# Editing an antibody against a Vibrio transcriptional regulator

The target is a helix-turn-helix transcriptional regulator from *Vibrio parahaemolyticus*.

Target sequence: MELSKPTKLLATGKVLELLGVSRSSLDKLGQDGKFPKPLRVVKNRNSWPDSEVRMMILVFSSDASDDVIKSKVKEIEEARKGLI

Starting antibody Fv, numbered sequentially along each chain: VH: DVQLQESGPSLVKPSQTLSLTCSVTGDSITNDDWSWIRKFPGNRLEYMGYVHESGSAYYNPSLKSRISITRDTSKNQYYLDLNSVTTEDTATYYCANDELDYWGQGTLVTVSA VL: DIVLTQSPATLSVTPGNSVSLSCRASQSVYVFLHWYQQKSHESPRLLIKFAKRLESGIPSRFSGSGSGTDFTLSINSVETEDFGMYFCQQDELLPYTFGGGTKLEIK

Here is the predicted structure of the unmutated complex.
């Protein structure tokens, strides 16, 4: 039986490593609506579910247009609301 | 710099428990998930499982509950226990981080009467 | 389990020539396929992450391509230090699995 890896929350440093980008690039992606906004589980500490980060890696790897990227980010953020 | 180092016996008798330690330096083991992988004679690699940063674990079903992966955060170490070993468990055992980009040097464990 | 099938099992090459190594997955792993090099008596060394991303410190003669089920590791102008085993590995689905490897050896 194959089991899914438990979802975990990634800190900024891990996200930068996985994406292969600088802090400033991640900040710009977020500002442009091209990356999901972080969750703040602990005050002043950004985190992201690893499933969302992996989904964005897939989207970036597909040469998707900016419109497709932004649309996917909105889908991800709307899905979070359903979980609250 | 994260560094991992396996330690434990190099020879284990059939039916006994194989117990290995991975010592981690350069990061706290509470900051990542930590894996065990083994390489059989003939170059076949098998992912064995991990211990999550919360302390819970995942085990490859192929090991049929013979496996336990635990940790001691005060020692910054995590452990592999594989019980009821046979000669087919002879392999080089590696510890590694979650992304499998930091590996220990590996330790050969031979299971022999 | 996702089976990764690497071919060929052994690849003999004269240094200076270019080679391609194949990895095929039994179901889509999207881009979550990674390439490792392992030389005798060493631990695996990550070369390529996410099918195409060259890891820091890895020579640019290495490159990766593919997505879904078919993946290729390419080495342009093989050097003597490149001989050894090459493994693909997927982390799309637990348990993570490795390919059977390709041995790159001097012709």
């Amino acid at each position: 039986m194959e089991l899914s890896k438990p979802t975990k929350l990634l800190a900024t440093g891990k996200v930068l490593e996985l994406l292969g980008v600088s802090r400033s690039s991640l900040d710009k992606l977020g500002q442009d609506g091209k990356f999901p906004k972080p969750l703040r589980v602990v005050k002043n500490r950004n985190s992201w579910p690893d499933s969302e980060v992996r989904m964005m890696i897939l989207v970036f790897s597909s040469d998707a247009s900016d419109d497709v990227i932004k649309s996917k980010v909105k889908e991800i953020e709307e899905a979070r609301k359903g979980l609250i | 710099d994260v560094q991992l180092q396996e330690s434990g016996p190099s020879l284990v008798k059939p039916s006994q428990t194989l117990s290995l330690t991975c010592s981690v330096t350069g990061d706290s083991i509470t900051n990542d998930d930590w894996s065990w992988i083994r390489k059989f004679p003939g170059n076949r690699l098998e992912y064995m499982g991990y211990v999550h940063e919360s302390g819970s674990a995942y085990y490859n079903p192929s090991l049929k509950s013979r496996i336990s992966i635990t940790r001691d955060t005060s020692k910054n170490q995590y452990y592999l226990d594989l019980n009821s070993v046979t000669t087919e468990d002879t392999a080089t055992y590696y510890c590694a981080n979650d992304e499998l980009d930091y590996w220990g040097q590996g330790t050969l464990v031979t299971v022999s009467a | 389990d996702i089976v990764l099938t690497q071919s060929p099992a052994t690849l003999s090459v004269t240094p200076g020539n270019s080679v391609s190594l194949s990895c095929r997955a039994s179901q889509s792993v999207y881009v979550f396929l990674h390439w490792y090099q392992q030389k005798s008596h060493e631990s695996p060394r990550l070369l390529i992450k996410f099918a195409k991303r060259l890891e820091s410190g890895i020579p640019s003669r290495f490159s990766g391509s593919g997505s879904g089920t078919d993946f290729t590791l390419s080495i342009n102008s093989v050097e003597t230090e490149d001989f050894g085993m090459y493994f693909c590995q997927q982390d799309e689905l637990l348990p993570y699995t490795f390919g059977g490897g390709t041995k790159l050896e001097i012709k």

All structures and binding effects here are computed, not measured.

## 1. What do VH Tyr50→Asp and VL Val31→Thr do?

The variant is predicted to bind far more weakly, and the starting antibody remains the working design. VH Tyr50 rests against target Lys5, and VL Val31 against target Leu58. Both replacements are more polar and may weaken that packing, but the variant has no reliable pose to confirm this.

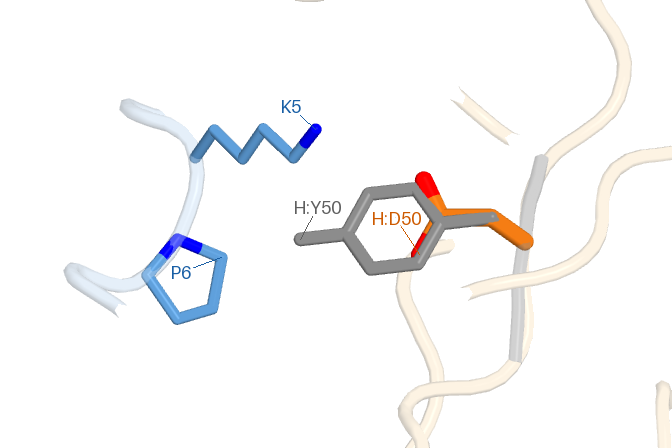
VH Tyr50→Asp overlaid on the earlier pose near target Lys5 and Pro6, with the old side chain gray, the new orange and the target blue. Each close-up shows one of several predicted models, with close polar atoms joined by dashes; the text follows the consensus of the predictions, so the two can differ.

## 2. How do VL Asp91→His and VL Leu93→Phe fare?

They underperform in silico and are dropped. VL Asp91 holds target Arg54 through a salt bridge and a backbone hydrogen bond, while VL Leu93 lies against target Glu2. Losing the negative charge is a plausible cost, though the new pose is uncertain.

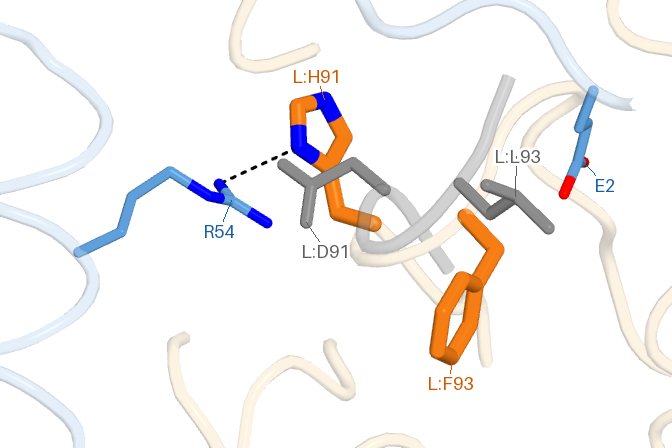
VL Asp91→His and Leu93→Phe beside target Glu2 and Arg54.

## 3. What follows from VL Tyr30→Gly and VL Arg53→Asn?

Binding becomes much less likely, by the model, so neither is kept. Glycine removes the ring that meets target Leu58. Asparagine may be too short to reach the backbone of target Glu17 and Leu18, where arginine hydrogen-bonds. No dependable pose emerges to test either idea.

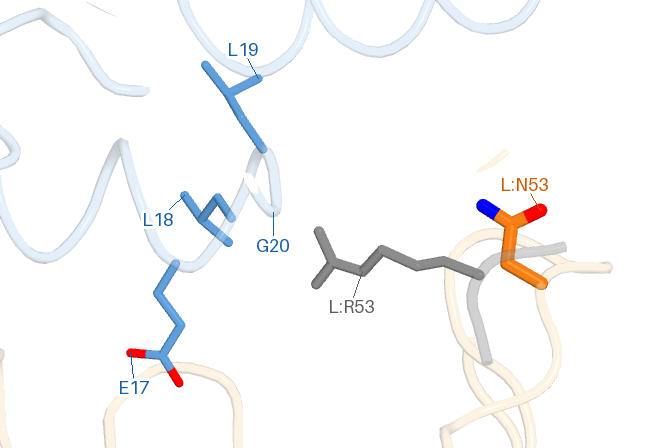
VL Arg53→Asn near target Glu17, Leu18, Leu19 and Gly20.

## 4. What about VH Asn97→Asp with VL Arg53→Met?

This variant is predicted to bind more tightly and becomes the working design. VL Met53, in CDR-L2, trades arginine's backbone hydrogen bonds for packing on target Leu19, a natural partner for a nonpolar chain. VH Asp97 only grazes target Lys14.

Elsewhere, VL Lys49 and VH Glu53 gain hydrogen bonds to the backbone of target Glu17 and Leu9, respectively, while VH Asp32 loses its salt bridge to target Lys14. The benefit cannot be assigned to one edit.

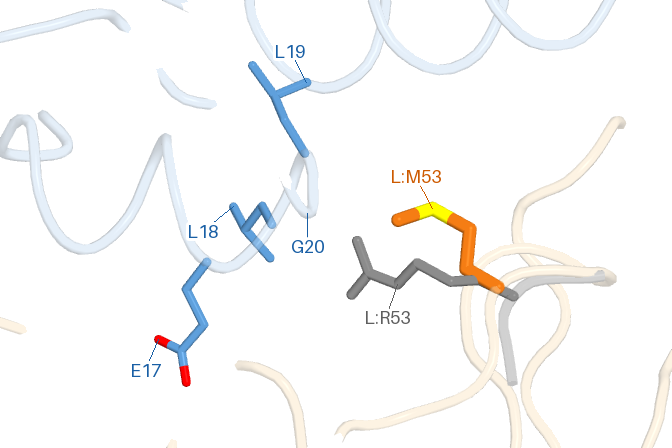
VL Arg53→Met near target Glu17, Leu18, Leu19 and Gly20.

## 5. How does the model treat VH Asp101→Asn and VL Phe32→Leu?

It predicts far weaker binding, and both are discarded. Asparagine removes a like charge near target Glu17, but leucine removes the aromatic face against target Arg54. Rings pair well with arginine, so that loss may matter, although the pose is too uncertain to tell.

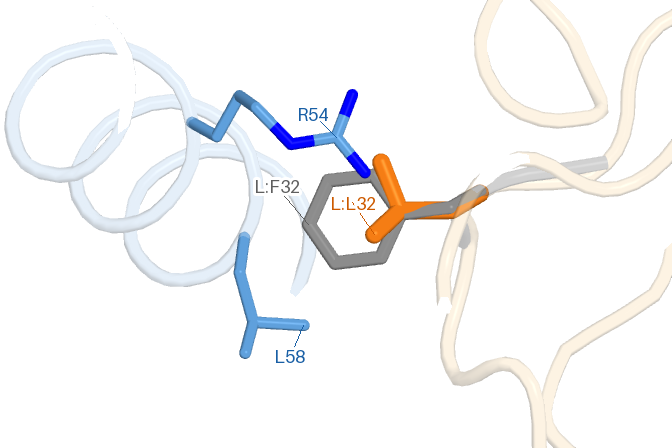
VL Phe32→Leu overlaid on the earlier pose beside target Arg54 and Leu58.

## 6. What happens with VH Asp33→Asn and VH Glu99→Tyr?

The pair outperforms the working design in silico, and both carry forward. VH Asn33 gives up a salt bridge to target Lys5 but still leans on target Lys8. VH Tyr99, in CDR-H3, gives up salt bridges to target Lys8 and Lys14, yet stays against Lys14 and reaches target Leu18. Covering nonpolar surface may be worth more here than exposed charge pairs.

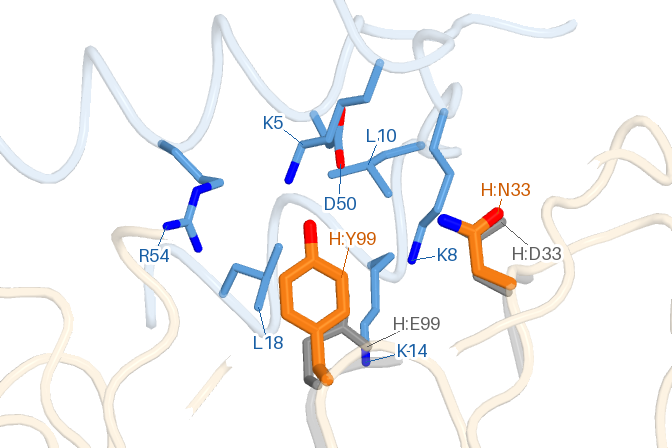
VH Glu99→Tyr and Asp33→Asn among target Lys5, Lys8, Lys14 and Leu18.

## 7. Where do VH Asp97→Asn and VL Glu92→Gln lead?

The variant is more likely to bind, by the model, and takes over as the working design. Before and after, VH position 97 just brushes target Lys14, and VL position 92 target Arg54. These contacts explain little, though shedding negative charge may help, and VL Glu55 no longer sits close to the like-charged target Glu17.

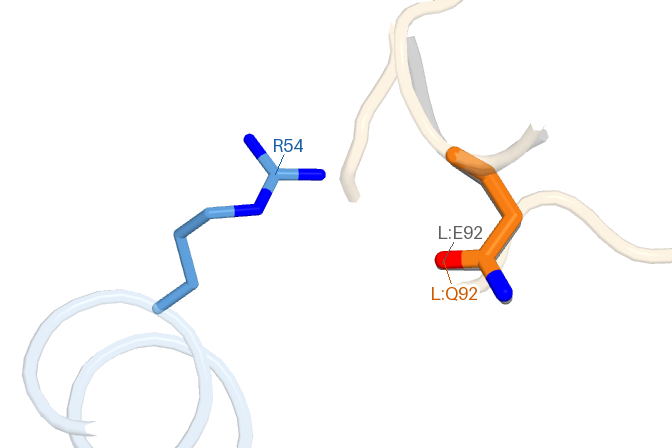
VL Glu92→Gln beside target Arg54.

## 8. What is the effect of VH His52→Gln and VH Tyr102→Thr?

Predicted binding is about the same, so the working design stays. VH Gln52 loses histidine's hydrogen bond to the backbone of target Thr7, and VH Thr102 loses a faint contact with target Glu17. VH Glu53 also lets go of target Lys8 and Leu9, but VH Tyr99 gains a hydrogen bond to target Asp50, perhaps compensating.

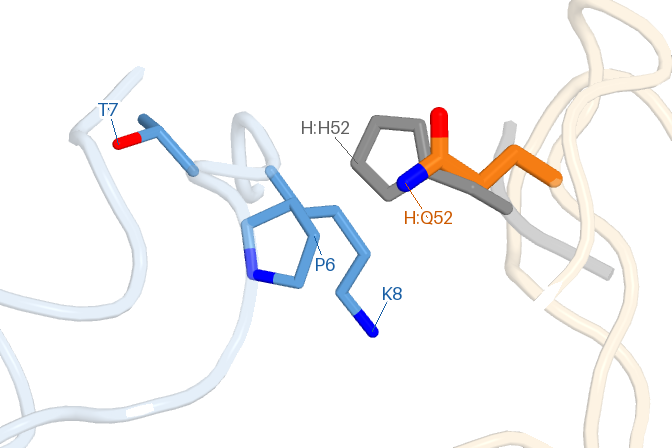
VH His52→Gln near target Pro6, Thr7 and Lys8.

## 9. And VH His52→Gln with VL Tyr30→Leu?

The pair comes out roughly level in silico and is not adopted. The bond to target Thr7 again disappears as VH Tyr99 engages target Asp50. VL Leu30 sits more fully on target Leu58 than tyrosine does, suggesting that a ring is not essential there.

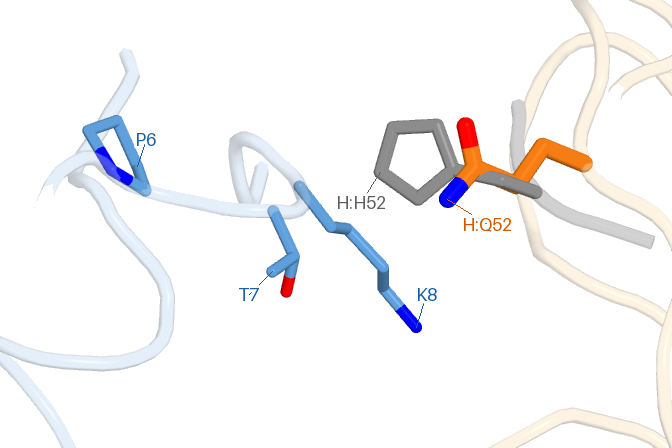
VH His52→Gln beside target Pro6, Thr7 and Lys8.

## 10. What do VH Asn31→Ser and VH His52→Gln change?

The model sees little difference, and neither is retained. VH position 31 has no lasting target contact either way. VH Gln52 skims target Pro6, and the same exchange of contacts recurs, so glutamine appears tolerated.

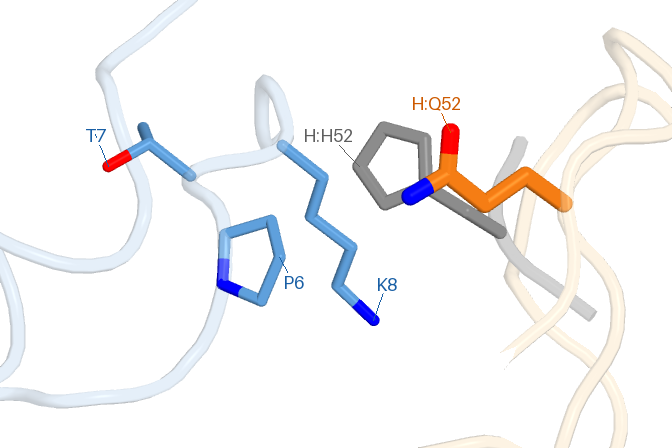
VH His52→Gln alongside target Pro6, Thr7 and Lys8.

## 11. How do VH Ser56→Asp and VH Asn97→Tyr compare?

The variant is predicted to bind more weakly and is set aside. VH position 56 stays clear of the target, while VH Tyr97 turns a glancing contact with target Lys14 into packing. The contacts do not explain the decline.

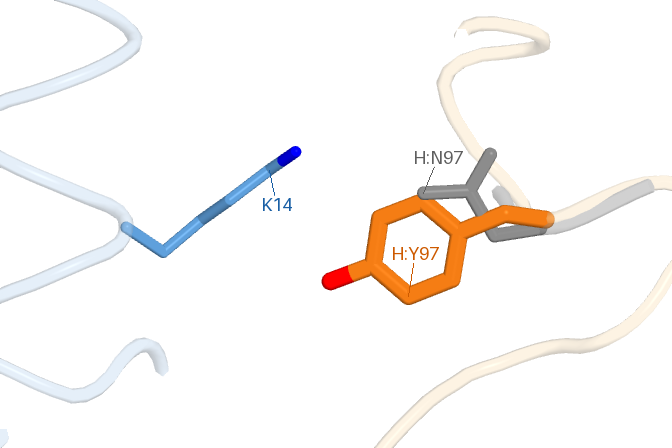
VH Asn97→Tyr beside target Lys14.

## 12. What comes of VH Glu53→Arg and VL Met53→Arg?

They underperform by a wide margin in silico and are dropped. VH Arg53 keeps glutamate's contacts but puts positive charge beside target Lys8. VL Arg53 swaps packing on target Leu19 for backbone hydrogen bonds to target Leu18 and Leu19, and VL Lys49 loses its bond to target Glu17. Repulsion and lost nonpolar contact could both contribute.

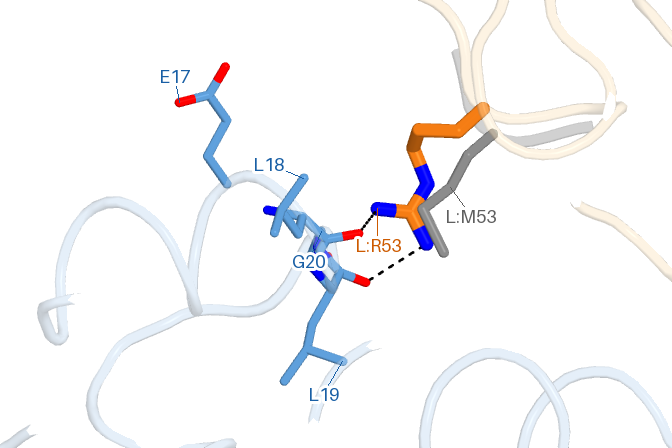
VL Met53→Arg near target Glu17, Leu18, Leu19 and Gly20.

## 13. What about VH Asn31→Glu and VL Lys49→Tyr?

By the model, this variant is far less likely to bind, and it is not kept. VH position 31 remains out of steady contact. The framework residue VL Tyr49 preserves the backbone bond to target Glu17 and adds packing on target Leu18, but VL Met53 leaves target Leu19. The ring may crowd methionine, and it also removes a positive charge near the target's glutamate.

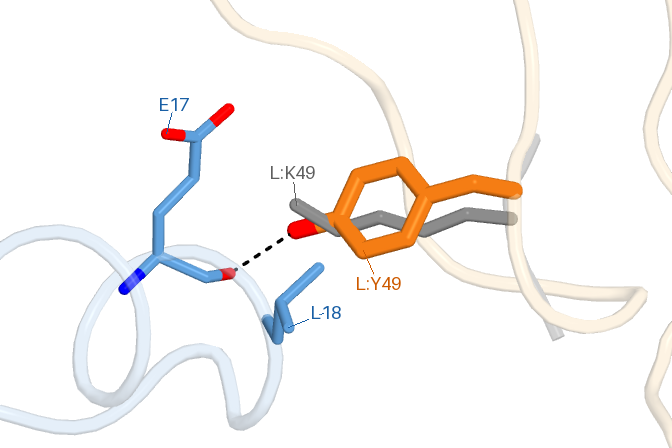
VL Lys49→Tyr beside target Glu17 and Leu18.

## 14. How do VH Glu53→Leu and VL Leu94→Tyr turn out?

Weaker binding is predicted, so the working design holds. VH Leu53 still meets target Lys8, but has neither glutamate's complementary charge nor its hydrogen bond to the backbone of target Leu9. VL Tyr94 loses a light touch on target Lys5. Either edit could be responsible.

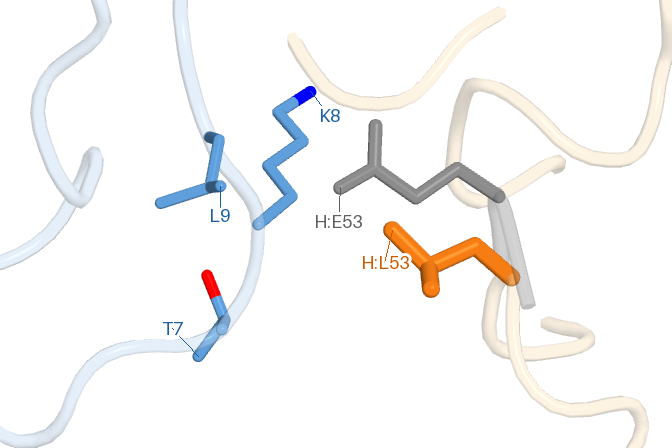
VH Glu53→Leu near target Thr7, Lys8 and Leu9.

## 15. What results from VH Asn33→Asp and VH Asp101→Glu?

The variant underperforms in silico and is discarded. VH Asp33 regains the salt bridge to target Lys5 in place of packing on target Lys8. VH Glu101, like aspartate, pairs with target Lys14 while lying near target Glu17. An added salt bridge evidently does not guarantee a better prediction.

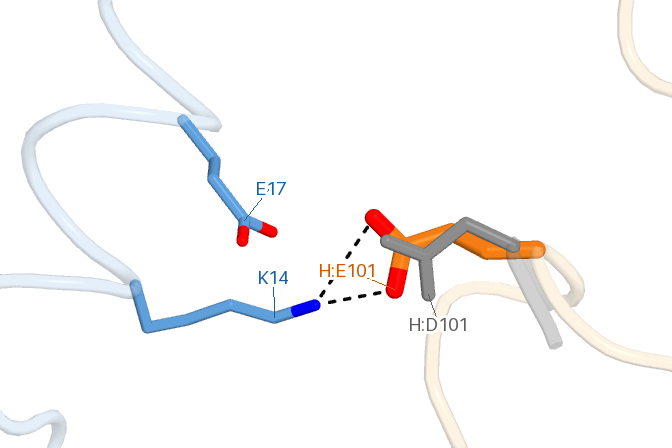
VH Asp101→Glu beside target Lys14 and Glu17.

## 16. What do VH His52→Phe and VH Tyr99→Trp bring?

Predicted binding is much weaker, and neither carries forward. VH Phe52 loses the bond to target Thr7, and VH Glu53 its bond to target Leu9. VH Trp99 keeps target Lys14 and Leu18 and also reaches target Arg54. Glutamine at VH position 52 loses those same bonds without apparent harm, so ring bulk or lost polarity is a likelier cause.

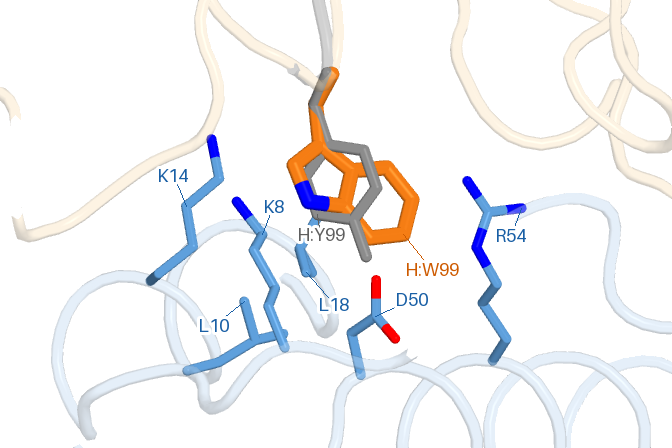
VH Tyr99→Trp among target Lys14, Leu18, Asp50 and Arg54.

## 17. How do VH His52→Asn and VH Glu53→Tyr perform?

The model makes binding less likely, leaving the working design unchanged. VH Asn52 falls out of contact. VH Tyr53 packs against target Thr7 and Lys8, and its backbone partner shifts from target Leu9 to Thr7. The extra packing may not repay the loss of an acid beside lysine.

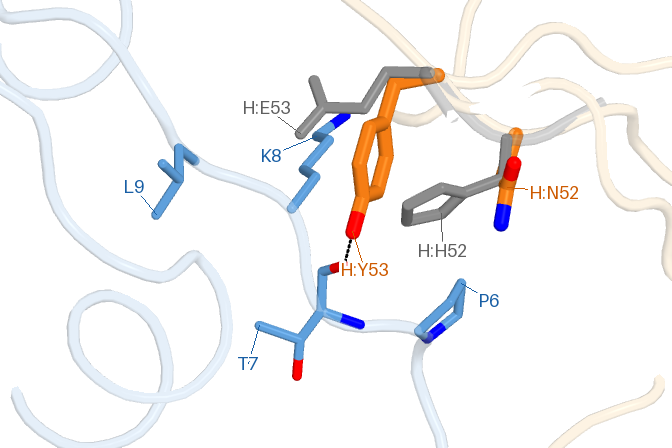
VH Glu53→Tyr and His52→Asn near target Pro6, Thr7, Lys8 and Leu9.

## 18. What happens with VH Tyr99→Gln and VL Val31→Ile?

The variant is predicted to bind far more weakly and is dropped. VH Gln99 keeps target Leu18 but no longer covers target Lys14. VL Ile31 adds target Ile57 to valine's contact with target Leu58. Losing the ring is a plausible cost, though the larger isoleucine could also fit poorly.

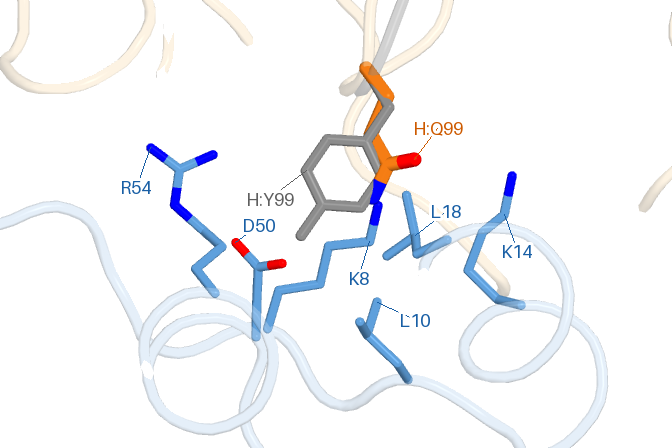
VH Tyr99→Gln among target Lys8, Lys14, Leu18 and Asp50.

## What does this target want from a binder?

The best design overall is variant 7, which far outperforms the start in silico and has a confidently modelled interface. It carries VH Asp33→Asn, VH Glu99→Tyr, VL Arg53→Met and VL Glu92→Gln.

Final sequence: VH: DVQLQESGPSLVKPSQTLSLTCSVTGDSITNDNWSWIRKFPGNRLEYMGYVHESGSAYYNPSLKSRISITRDTSKNQYYLDLNSVTTEDTATYYCANDYLDYWGQGTLVTVSA VL: DIVLTQSPATLSVTPGNSVSLSCRASQSVYVFLHWYQQKSHESPRLLIKFAKMLESGIPSRFSGSGSGTDFTLSINSVETEDFGMYFCQQDQLLPYTFGGGTKLEIK

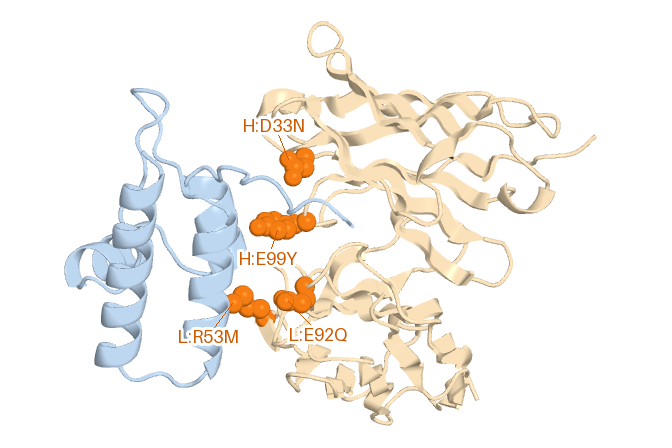
The final complex, with the target pale blue, the binder pale orange and side chains that differ from the start as orange spheres.

Along the target's loop from Lys5 to Leu9, the predictions favor acids at VH positions 32, 53 and 98, neutral VH Asn33, the ring of VH Tyr50, and histidine or glutamine at VH position 52.

On the target's helices, they favor nonpolar cover: VH Tyr99 on Lys14 and Leu18, VL Met53 on Leu19, VL Phe50 on Leu18 and Ile57, and VL Val31 on Leu58. Target Arg54 is held by the acid VL Asp91 and the ring of VL Phe32. VH Asp101 pairs with target Lys14, and VL Lys49 bonds to the backbone of target Glu17.

The predictions argue against arginine at position 53 of either chain, replacing VH Tyr99, and adding bulk or salt bridges merely to gain contacts. Because every variant pairs edits, these preferences for individual positions remain inferences.